# Nanobody variants against acylphosphatase

The target is acylphosphatase: MERVTAVARGRVQGVGYRYYVSECAHATGIHGWVKNEPDGTVRIVAESSPAALDDFIRLAHARNDPVIRVDEITVEKGQATGEFHGFRVSW

The starting binder is a nanobody (VHH): QLQLVESGGGLVQAGGSLRLSCTASGSTGTMGWFRQGPGKEREFVAVIFARNGNTYYVDSVKGRFTISRDNAKNTLYLQMNSLKSEDTAVYYCAAIVPGPNSTEDYWGKGTRVTVSS

Predicted structure:
């Protein structure tokens, strides 16, 4: 069980990206949350197995989306706490 | 409540094909297939995203399985070709529906697929 803190940059706010990330999390079995940041980025905190997290980050790039454009996702790995019981879209 | 009913499972020889179906009782968002093999945890198989039509597959099924949907029939499909004994599992249909603060998952009861050597 690992934790990932990810920051997505690009056209990621105001385009439905947080809900798309929530769908990715449910498809891969990820618990955590996603939030818009004041600097125009989107922050994701996710906990699961390393393999599930790799799949989740790959999906979070939203390739072939006509509106969402993810230019970069910066990923920082850490120790899971097990504190999350679902995946939440935060404001 | 949204209900999902899977069908199409059965016994098939290795190398064979099956097509699974999942009929939803109402409108769905993103849908996917999961499976649980003997003594294993439930694992992701394939997903088709509502917003952009993108599909994604676990590596072990790429090139062999194809996910698709017919929105007019509220039905999700999984075409499974070149089946291997490792594909033996109960296959579950899932719908991922956005809620106010989180995403809700709806699950079918599953359909059993057994691949004999």
């Amino acid at each position: 069980m690992e934790r990932v803190t990810a920051v997505a940059r690009g056209r990621v706010q105001g385009v439905g990206y947080r809900y798309y990330v929530s769908e990715c999390a449910h498809a891969t079995g990820i618990h955590g949350w996603v939030k818009n940041e004041p600097d125009g980025t989107v922050r994701i905190v996710a906990e699961s197995s390393p393999a599930a997290l790799d799949d989740f980050i790959r999906l979070a790039h939203a390739r072939n989306d006509p509106v969402i454009r993810v230019d970069e996702i910066t990923v920082e790995k850490g120790q899971a706490t097990g504190e999350f019981h679902g995946f939440r879209v935060s404001w | 409540q949204l209900q999902l009913v899977e069908s199409g499972g059965g016994l098939v020889q290795a190398g064979g094909s099956l097509r699974l179906s999942c009929t939803a009782s109402g409108s769905t968002g993103t849908m996917g297939w999961f499976r649980q093999g003997p003594g294993k945890e439930r694992e992701f198989v394939a997903v088709i995203f509502a917003r952009n039509g993108n599909t994604y597959y676990v590596d072990s099924v790429k090139g062999r399985f194809t996910i698709s949907r017919d929105n007019a029939k509220n039905t999700l499909y999984l075409q499974m070709n070149s089946l291997k004994s490792e594909d033996t599992a109960v296959y579950y249909c899932a719908a991922i529906v956005p809620g106010p603060n989180s995403t809700e998952d709806y699950w079918g009861k599953g359909t059993r697929v057994t691949v004999s050597s």

The site is mostly helical. One target helix supplies Tyr19, Tyr20, Ser22, Glu23, Cys24, His26 and Ala27, and another supplies Asp55, Arg58 and Leu59. Beside them lie a loop carrying Arg63, Asp65 and Ile68, and a strand carrying Phe87 to Val89. The nanobody meets this surface with its CDR loops and with framework residues Phe34, Phe44 and Val47, which surround target Ala27. Numbering is sequential along each chain and follows no antibody scheme.

All structures and binding effects here are computed estimates, and only experiments could confirm them. Each mutant is made from, and compared with, the reference, meaning the best design up to that point.

## The helical face

The first mutant combines F49Y and I96D. Binder Phe49 lies against target Tyr20, Glu23, Cys24 and Leu59, while Ile96 covers target Glu23, His26 and Ala27. Predicted binding is reduced, and the start remains the reference. The mutant cannot be placed reliably, so any explanation is a guess: the hydroxyl may lack room, or the aspartate may repel target Glu23.

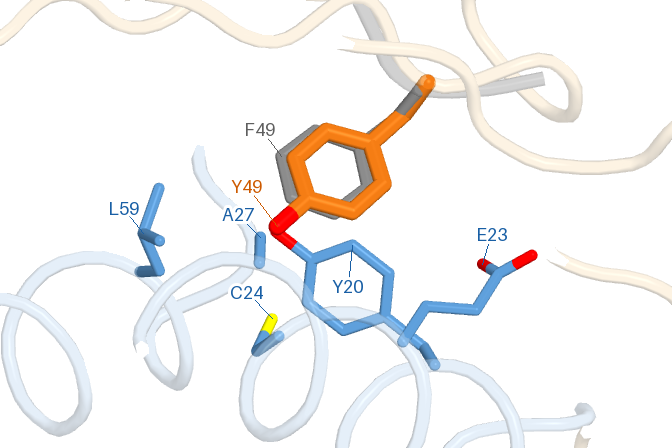
F49Y laid onto the earlier pose, with the old side chain gray, the new one orange, and target Tyr20, Glu23, Cys24, Ala27 and Leu59 blue. Throughout, dashed lines are the polar contacts of just the one model drawn; a bond that most other predictions lack is treated as absent in the text.

Next, F49W enlarges the same ring, and D105E lengthens an aspartate that touches and hydrogen bonds to target His26. The pair is predicted to impair binding. No dependable pose emerges. The indole may be too bulky for the space between the helices, but its effect cannot be separated from the glutamate's.

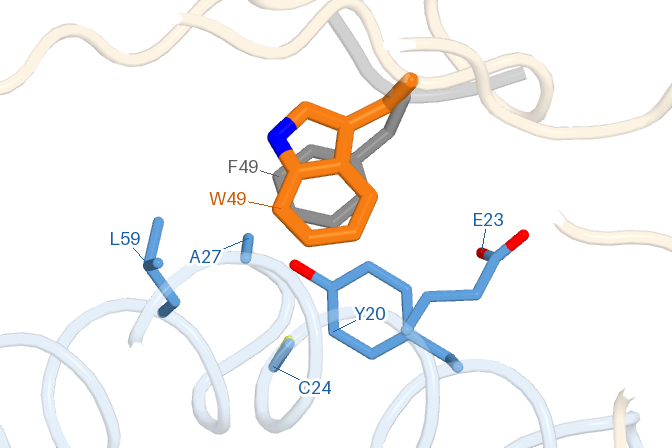
F49W among target Tyr20, Glu23, Cys24, Ala27 and Leu59.

Y56W comes with D105T, which again replaces the partner of target His26. Binder Tyr56 hydrogen bonds to target Asp55 and Arg58, and rests against both and Leu59. Predicted binding is improved, and both mutations enter the reference. Trp56 lies on target Arg58 and Leu59 without the old hydrogen bonds, and Thr105 only grazes His26. Binder Ser102 gains a hydrogen bond to the target Phe87 backbone, while Thr103 stops packing against target His26. The broad indole plausibly suits the leucine and the arginine's aliphatic stem, although either mutation could account for the gain.

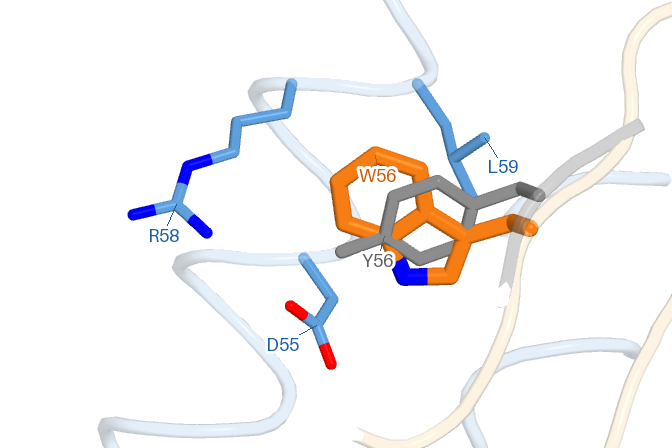
Y56W beside target Asp55, Arg58 and Leu59.

## CDR3 between helix and strand

S102G removes the side chain of the serine now bonded to the target Phe87 backbone. This mutant is expected to be a stronger binder and becomes the reference. Gly102 only brushes target Tyr19, Ser22 and Val89. Its neighbour Thr103 gains packing against target Glu23 and loses a backbone hydrogen bond to His26. These contacts hardly explain the result; perhaps glycine's small size or backbone freedom lets the loop settle with less strain.

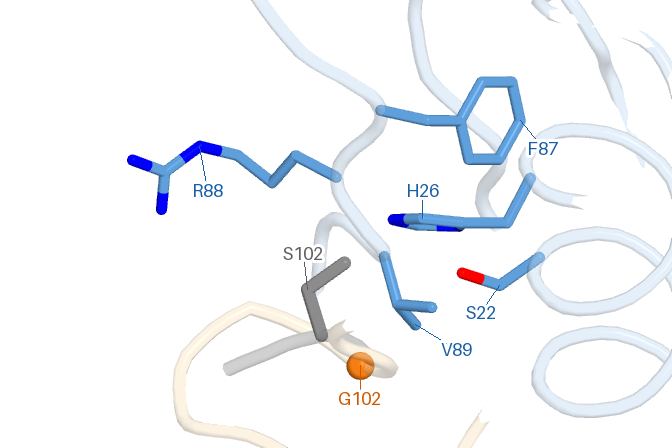
S102G near target Ser22, His26, Phe87, Arg88 and Val89.

I96T and V97L alter adjacent residues, the isoleucine over target Glu23, His26 and Ala27 and a valine that just reaches target Tyr19. Predicted binding is much weaker. Thr96 hydrogen bonds to Glu23 but gives up the isoleucine's packing, and Leu97 remains peripheral. Binder Thr103 also rearranges, losing its packing against target Tyr19 and Glu23. Poorer coverage of the helix is a likely cause, though the leucine may contribute.

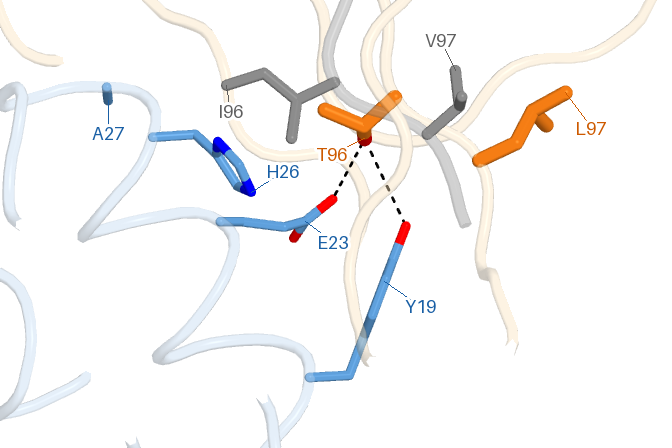
I96T and V97L with target Tyr19, Glu23, His26 and Ala27.

## CDR2 and CDR3 along the Glu23 helix

F49L replaces the ring between the helices, and R51K accompanies it. Binder Arg51 forms a salt bridge with target Asp65, hydrogen bonds to the Val15 backbone and lies along Tyr20 and Ile68. Together the mutations are predicted to impair binding severely. With no trustworthy pose, we can say only that conserving hydrophobicity at one position and charge at the other appears insufficient.

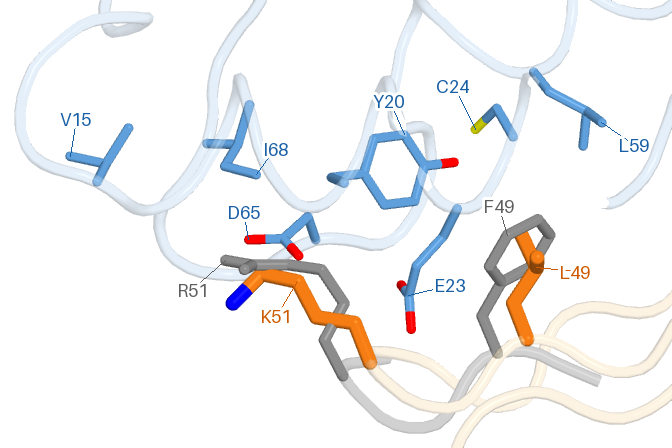
R51K and F49L with target Val15, Tyr20, Glu23, Cys24, Leu59, Asp65 and Ile68.

In CDR3, G102I puts a branched side chain on the lightly contacting glycine. T103E replaces a threonine that sits against target Tyr19, Ser22 and Glu23 and hydrogen bonds to Ser22 and His26. Predicted binding is greatly reduced, and the binder's placement is uncertain. Crowding at 102 and repulsion between the new glutamate and target Glu23 are both plausible.

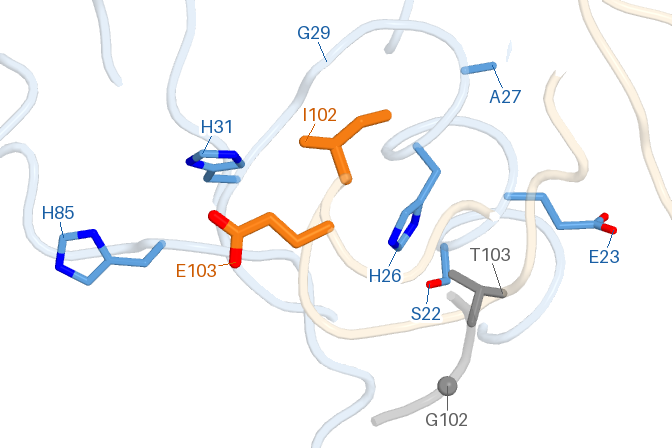
T103E and G102I laid onto the earlier pose, near target Ser22, Glu23, His26 and Ala27.

F49M and I96L change the two hydrophobic residues that share target Glu23, one reaching toward Leu59 and the other toward His26. The mutant is expected to be a far weaker binder. It has no reliable pose. Since both replacements are nonpolar, shape probably matters at one or both positions.

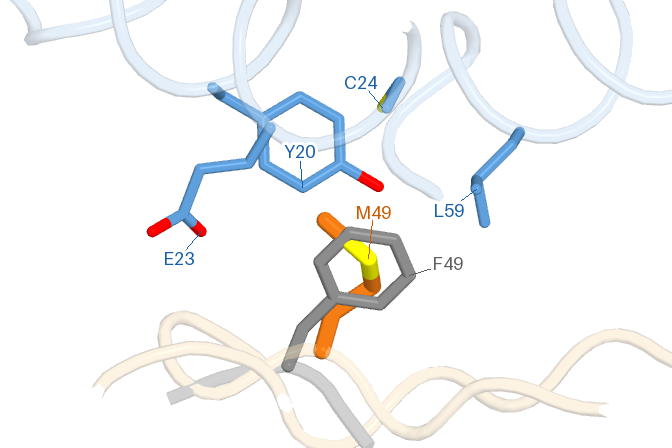
F49M among target Tyr20, Glu23, Cys24 and Leu59.

## The Asp65 loop and its surroundings

R51K now appears alone, replacing the arginine that links target Val15, Tyr20, Asp65 and Ile68. Predicted binding is sharply reduced. Lys51 retains the bond to the Val15 backbone and the contact with Ile68, but loses the Asp65 salt bridge and the packing against Tyr20. Binder Thr103 also slips off target Glu23. Arginine's longer reach and flat guanidinium seem to engage the ring and the carboxylate together in a way that lysine's amine does not.

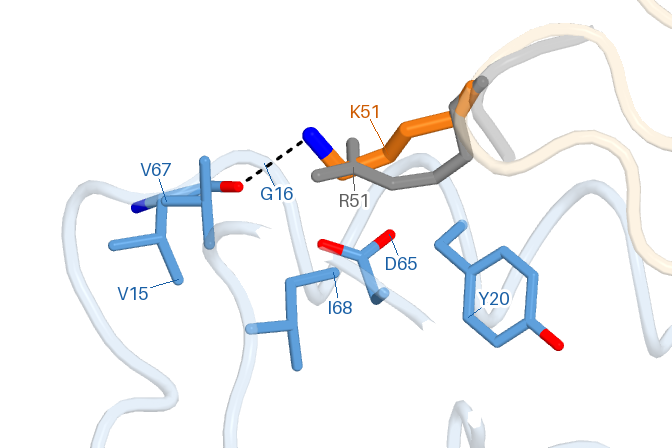
R51K with target Val15, Gly16, Tyr20, Asp65, Val67 and Ile68.

In CDR1, T30Y replaces a threonine that hydrogen bonds to target Glu23. This mutation is predicted to impair binding greatly. No convincing complex results, but a tyrosine hydroxyl sits much farther from the backbone, so the ring probably crowds the helix without reproducing the bond.

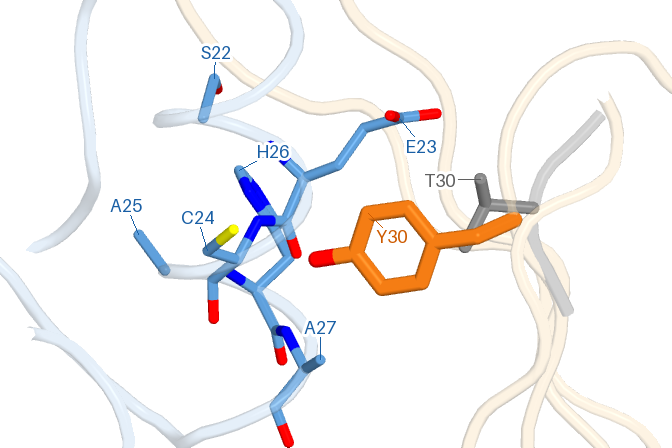
T30Y laid onto the earlier pose, beside target Ser22 through Ala27.

Binder Asn52 touches and hydrogen bonds to target Asp65, and N52E makes it longer and acidic. Predicted binding is weaker. Glu52 rests on target Pro66 instead, while binder Arg51 leaves target Tyr20 and binder Asn54 loses its bond to the target Arg63 backbone. New contacts from binder Phe44 to target Thr28 and from Trp56 to target Asp55 do not compensate. Exchanging a hydrogen bond donor for a carboxylate beside Asp65 likely unsettles this part of CDR2.

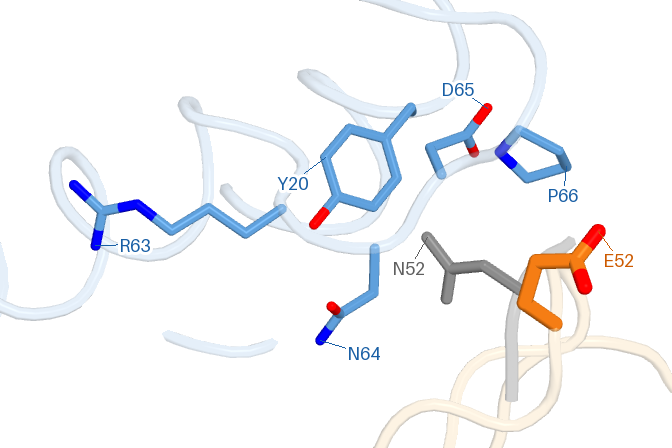
N52E near target Tyr20, Arg63, Asn64, Asp65 and Pro66.

T30R replaces the threonine bonded to target Glu23, and E104H changes a glutamate that skims target His26. This pair is expected to make a much weaker binder. The nanobody adopts a different pose, in which Arg30 forms a salt bridge with target Asp65 and His104 has no persistent partner. The long arginine may favor an arrangement that fits less well overall, though the histidine cannot be excluded.

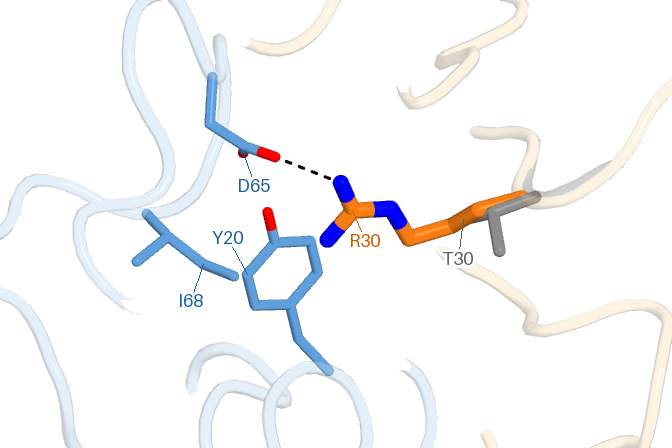
T30R with the old binder laid onto the new pose, near target Tyr20, Asp65 and Ile68.

## Around Tyr19 and Tyr20

F49E and P98D introduce two carboxylates, one for the ring against target Tyr20, Glu23, Cys24 and Leu59, the other for a proline resting on target Tyr19. Predicted binding is far weaker, with no well-defined pose. Burying an acid beside Glu23 should be costly, and losing the proline may also loosen CDR3.

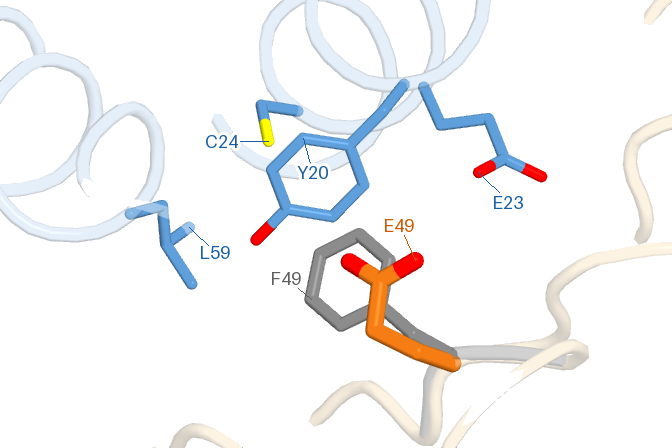
F49E laid onto the earlier pose, among target Tyr20, Glu23, Cys24 and Leu59.

R51W puts an indole in place of the arginine that lies along target Tyr20 and pairs with Asp65. Predicted binding is strongly reduced. The complex is too uncertain to read contacts from, but tryptophan cannot form a salt bridge, and its rigid bulk may fit poorly here.

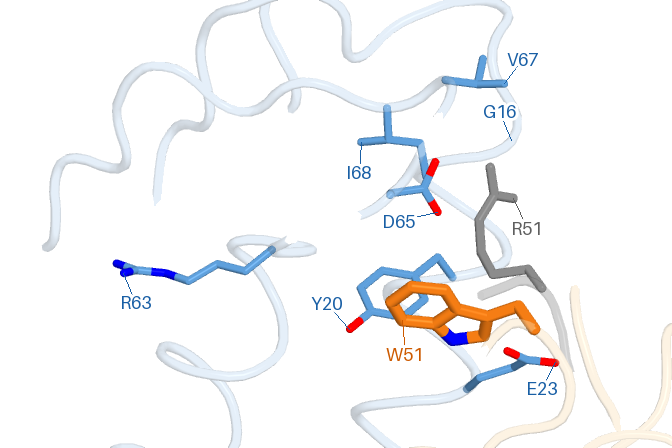
R51W near target Tyr20, Glu23, Arg63, Asp65 and Ile68.

## The strand and the His26 end of the helix

G102D adds an acidic side chain where glycine lightly contacts target Tyr19, Ser22 and Val89. The mutation is predicted to impair binding substantially. Asp102 leans on target Arg88 and forms a salt bridge with it. However, binder Asn101 loses its own contact with Arg88 and its main-chain hydrogen bond to target Val89, and binder Thr103 no longer packs against target Ser22. The new ion pair apparently comes at the expense of the loop's fit along the strand.

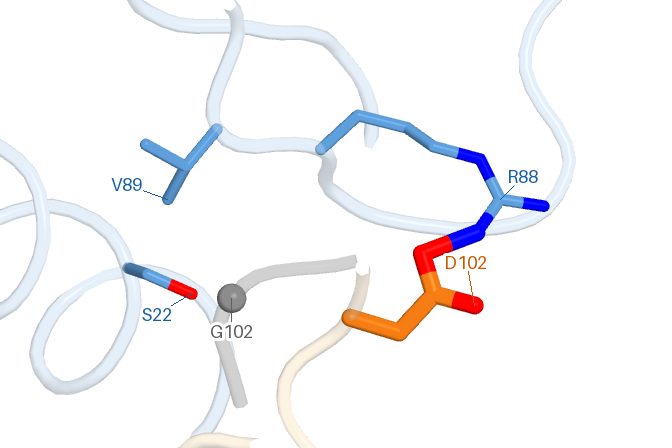
G102D beside target Ser22, Arg88 and Val89.

I96Q and T105Q place glutamines where isoleucine covers target Glu23, His26 and Ala27 and threonine scarcely reaches His26. Predicted binding is stronger, and both are carried into the reference. Gln96 hydrogen bonds to the target Glu23 backbone while still lying against Glu23 and His26. Gln105 contacts target His26 and bonds to its backbone. Binder Phe34 extends onto target Thr28 and Gly29, and Phe44 onto Thr28. In exchange, binder Arg51 gives up target Val15 and Ile68, and Asn52 loses its bond to target Asp65. Glutamine seems long enough to preserve packing while reaching the backbone with its amide, although neither mutation is tested alone.

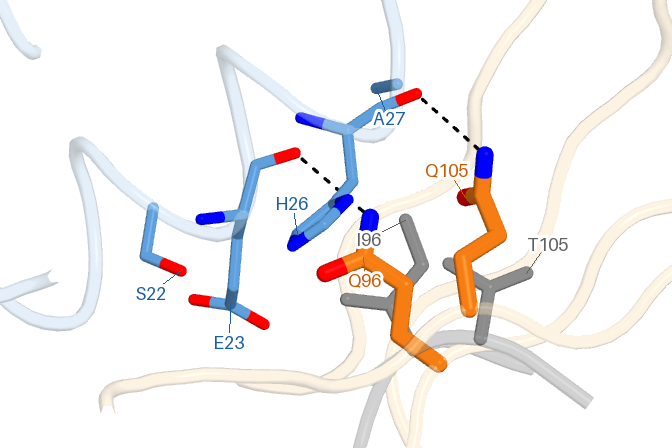
I96Q and T105Q with target Ser22, Glu23, His26 and Ala27.

## The Asp65 and Val89 flanks

In this reference, binder Arg51 still lies against target Tyr20 and pairs with Asp65. R51M substitutes a flexible, uncharged chain. The mutant is expected to be a far weaker binder and cannot be positioned with confidence. Methionine could offer some packing, so the missing guanidinium is the likely problem.

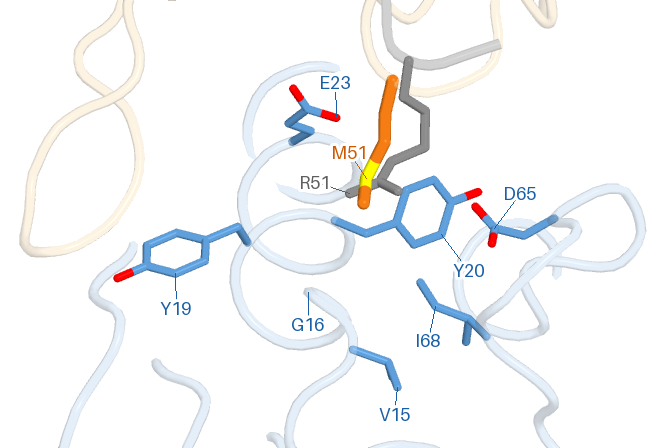
R51M near target Val15, Tyr19, Tyr20, Glu23, Asp65 and Ile68.

R51Y replaces the same arginine, while N101E changes the residue whose backbone bonds to that of target Val89. Predicted binding is greatly reduced, and the pose is unresolved. The single mutations at 51 suggest that losing arginine could suffice, so we learn little about glutamate at 101.

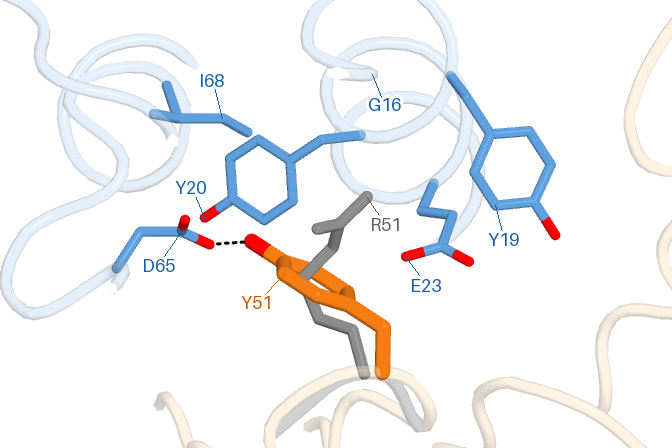
R51Y near target Gly16, Tyr19, Tyr20, Glu23, Asp65 and Ile68.

P98E and G102V alter two residues with only glancing contacts, the proline to target Tyr19 and the glycine to target Tyr19, Ser22 and Val89. The pair is predicted to impair binding severely. There is no reliable structure to inspect, but proline and glycine both have unusual backbone preferences, and replacing them may distort CDR3.

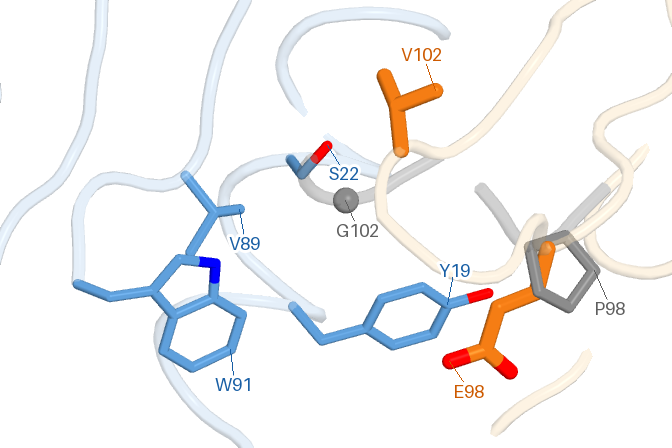
G102V and P98E near target Tyr19, Ser22, Val89 and Trp91.

## The whole interface

The best design of the series carries Y56W, I96Q, S102G and D105Q, the last by way of threonine. Its modelled interface is confident, and it is expected to be a far stronger binder than the start.

Its sequence is: QLQLVESGGGLVQAGGSLRLSCTASGSTGTMGWFRQGPGKEREFVAVIFARNGNTWYVDSVKGRFTISRDNAKNTLYLQMNSLKSEDTAVYYCAAQVPGPNGTEQYWGKGTRVTVSS

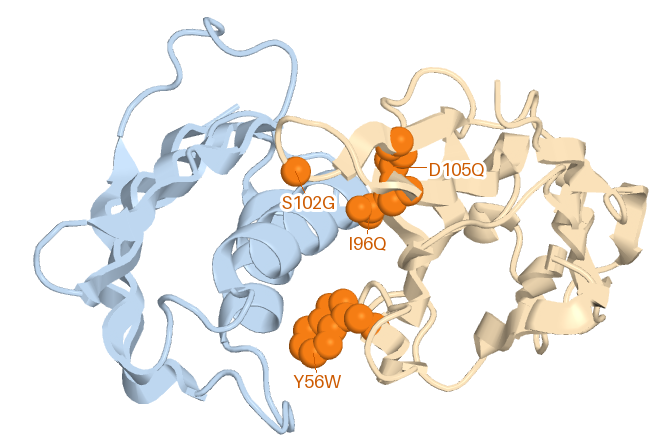
The final complex, with the target pale blue, the binder pale orange and the side chains that differ from the start as orange spheres.

The predictions favor a binder that covers the two helices with nonpolar side chains. Phe49 sits between them, and every mutant replacing it fares worse, though always alongside a second mutation. Trp56, also introduced in a pair, covers target Arg58 and Leu59 and hydrogen bonds to Asp55 in the final model. Binder Phe34, Phe44 and Val47 enclose target Ala27, and binder Asp59 pairs with target Arg58 while lying close to the like-charged Asp55. None of those four binder positions is varied here.

Around this core, the predictions favor polar side chains of the right reach. The clearest case is arginine at 51, facing target Tyr20 and Asp65, where lysine, methionine and tryptophan each fall far short. Threonine is preferred to tyrosine at 30, and asparagine to glutamate at 52. Glutamines at 96 and 105 together suit the helix backbone at target Glu23 and His26. Glycine is favored at 102, between the backbone bond from Asn101 to target Val89 and the bonds from Thr103 to target Ser22 and His26.

The predictions argue against bulk at 30, added side chains at 102 and new acids facing target Glu23 or Asp65. They also caution against judging a mutation by one new contact: the mutants carrying Asp102 and Arg30 each gain a salt bridge, yet both disturb the existing fit and are predicted to bind much more weakly.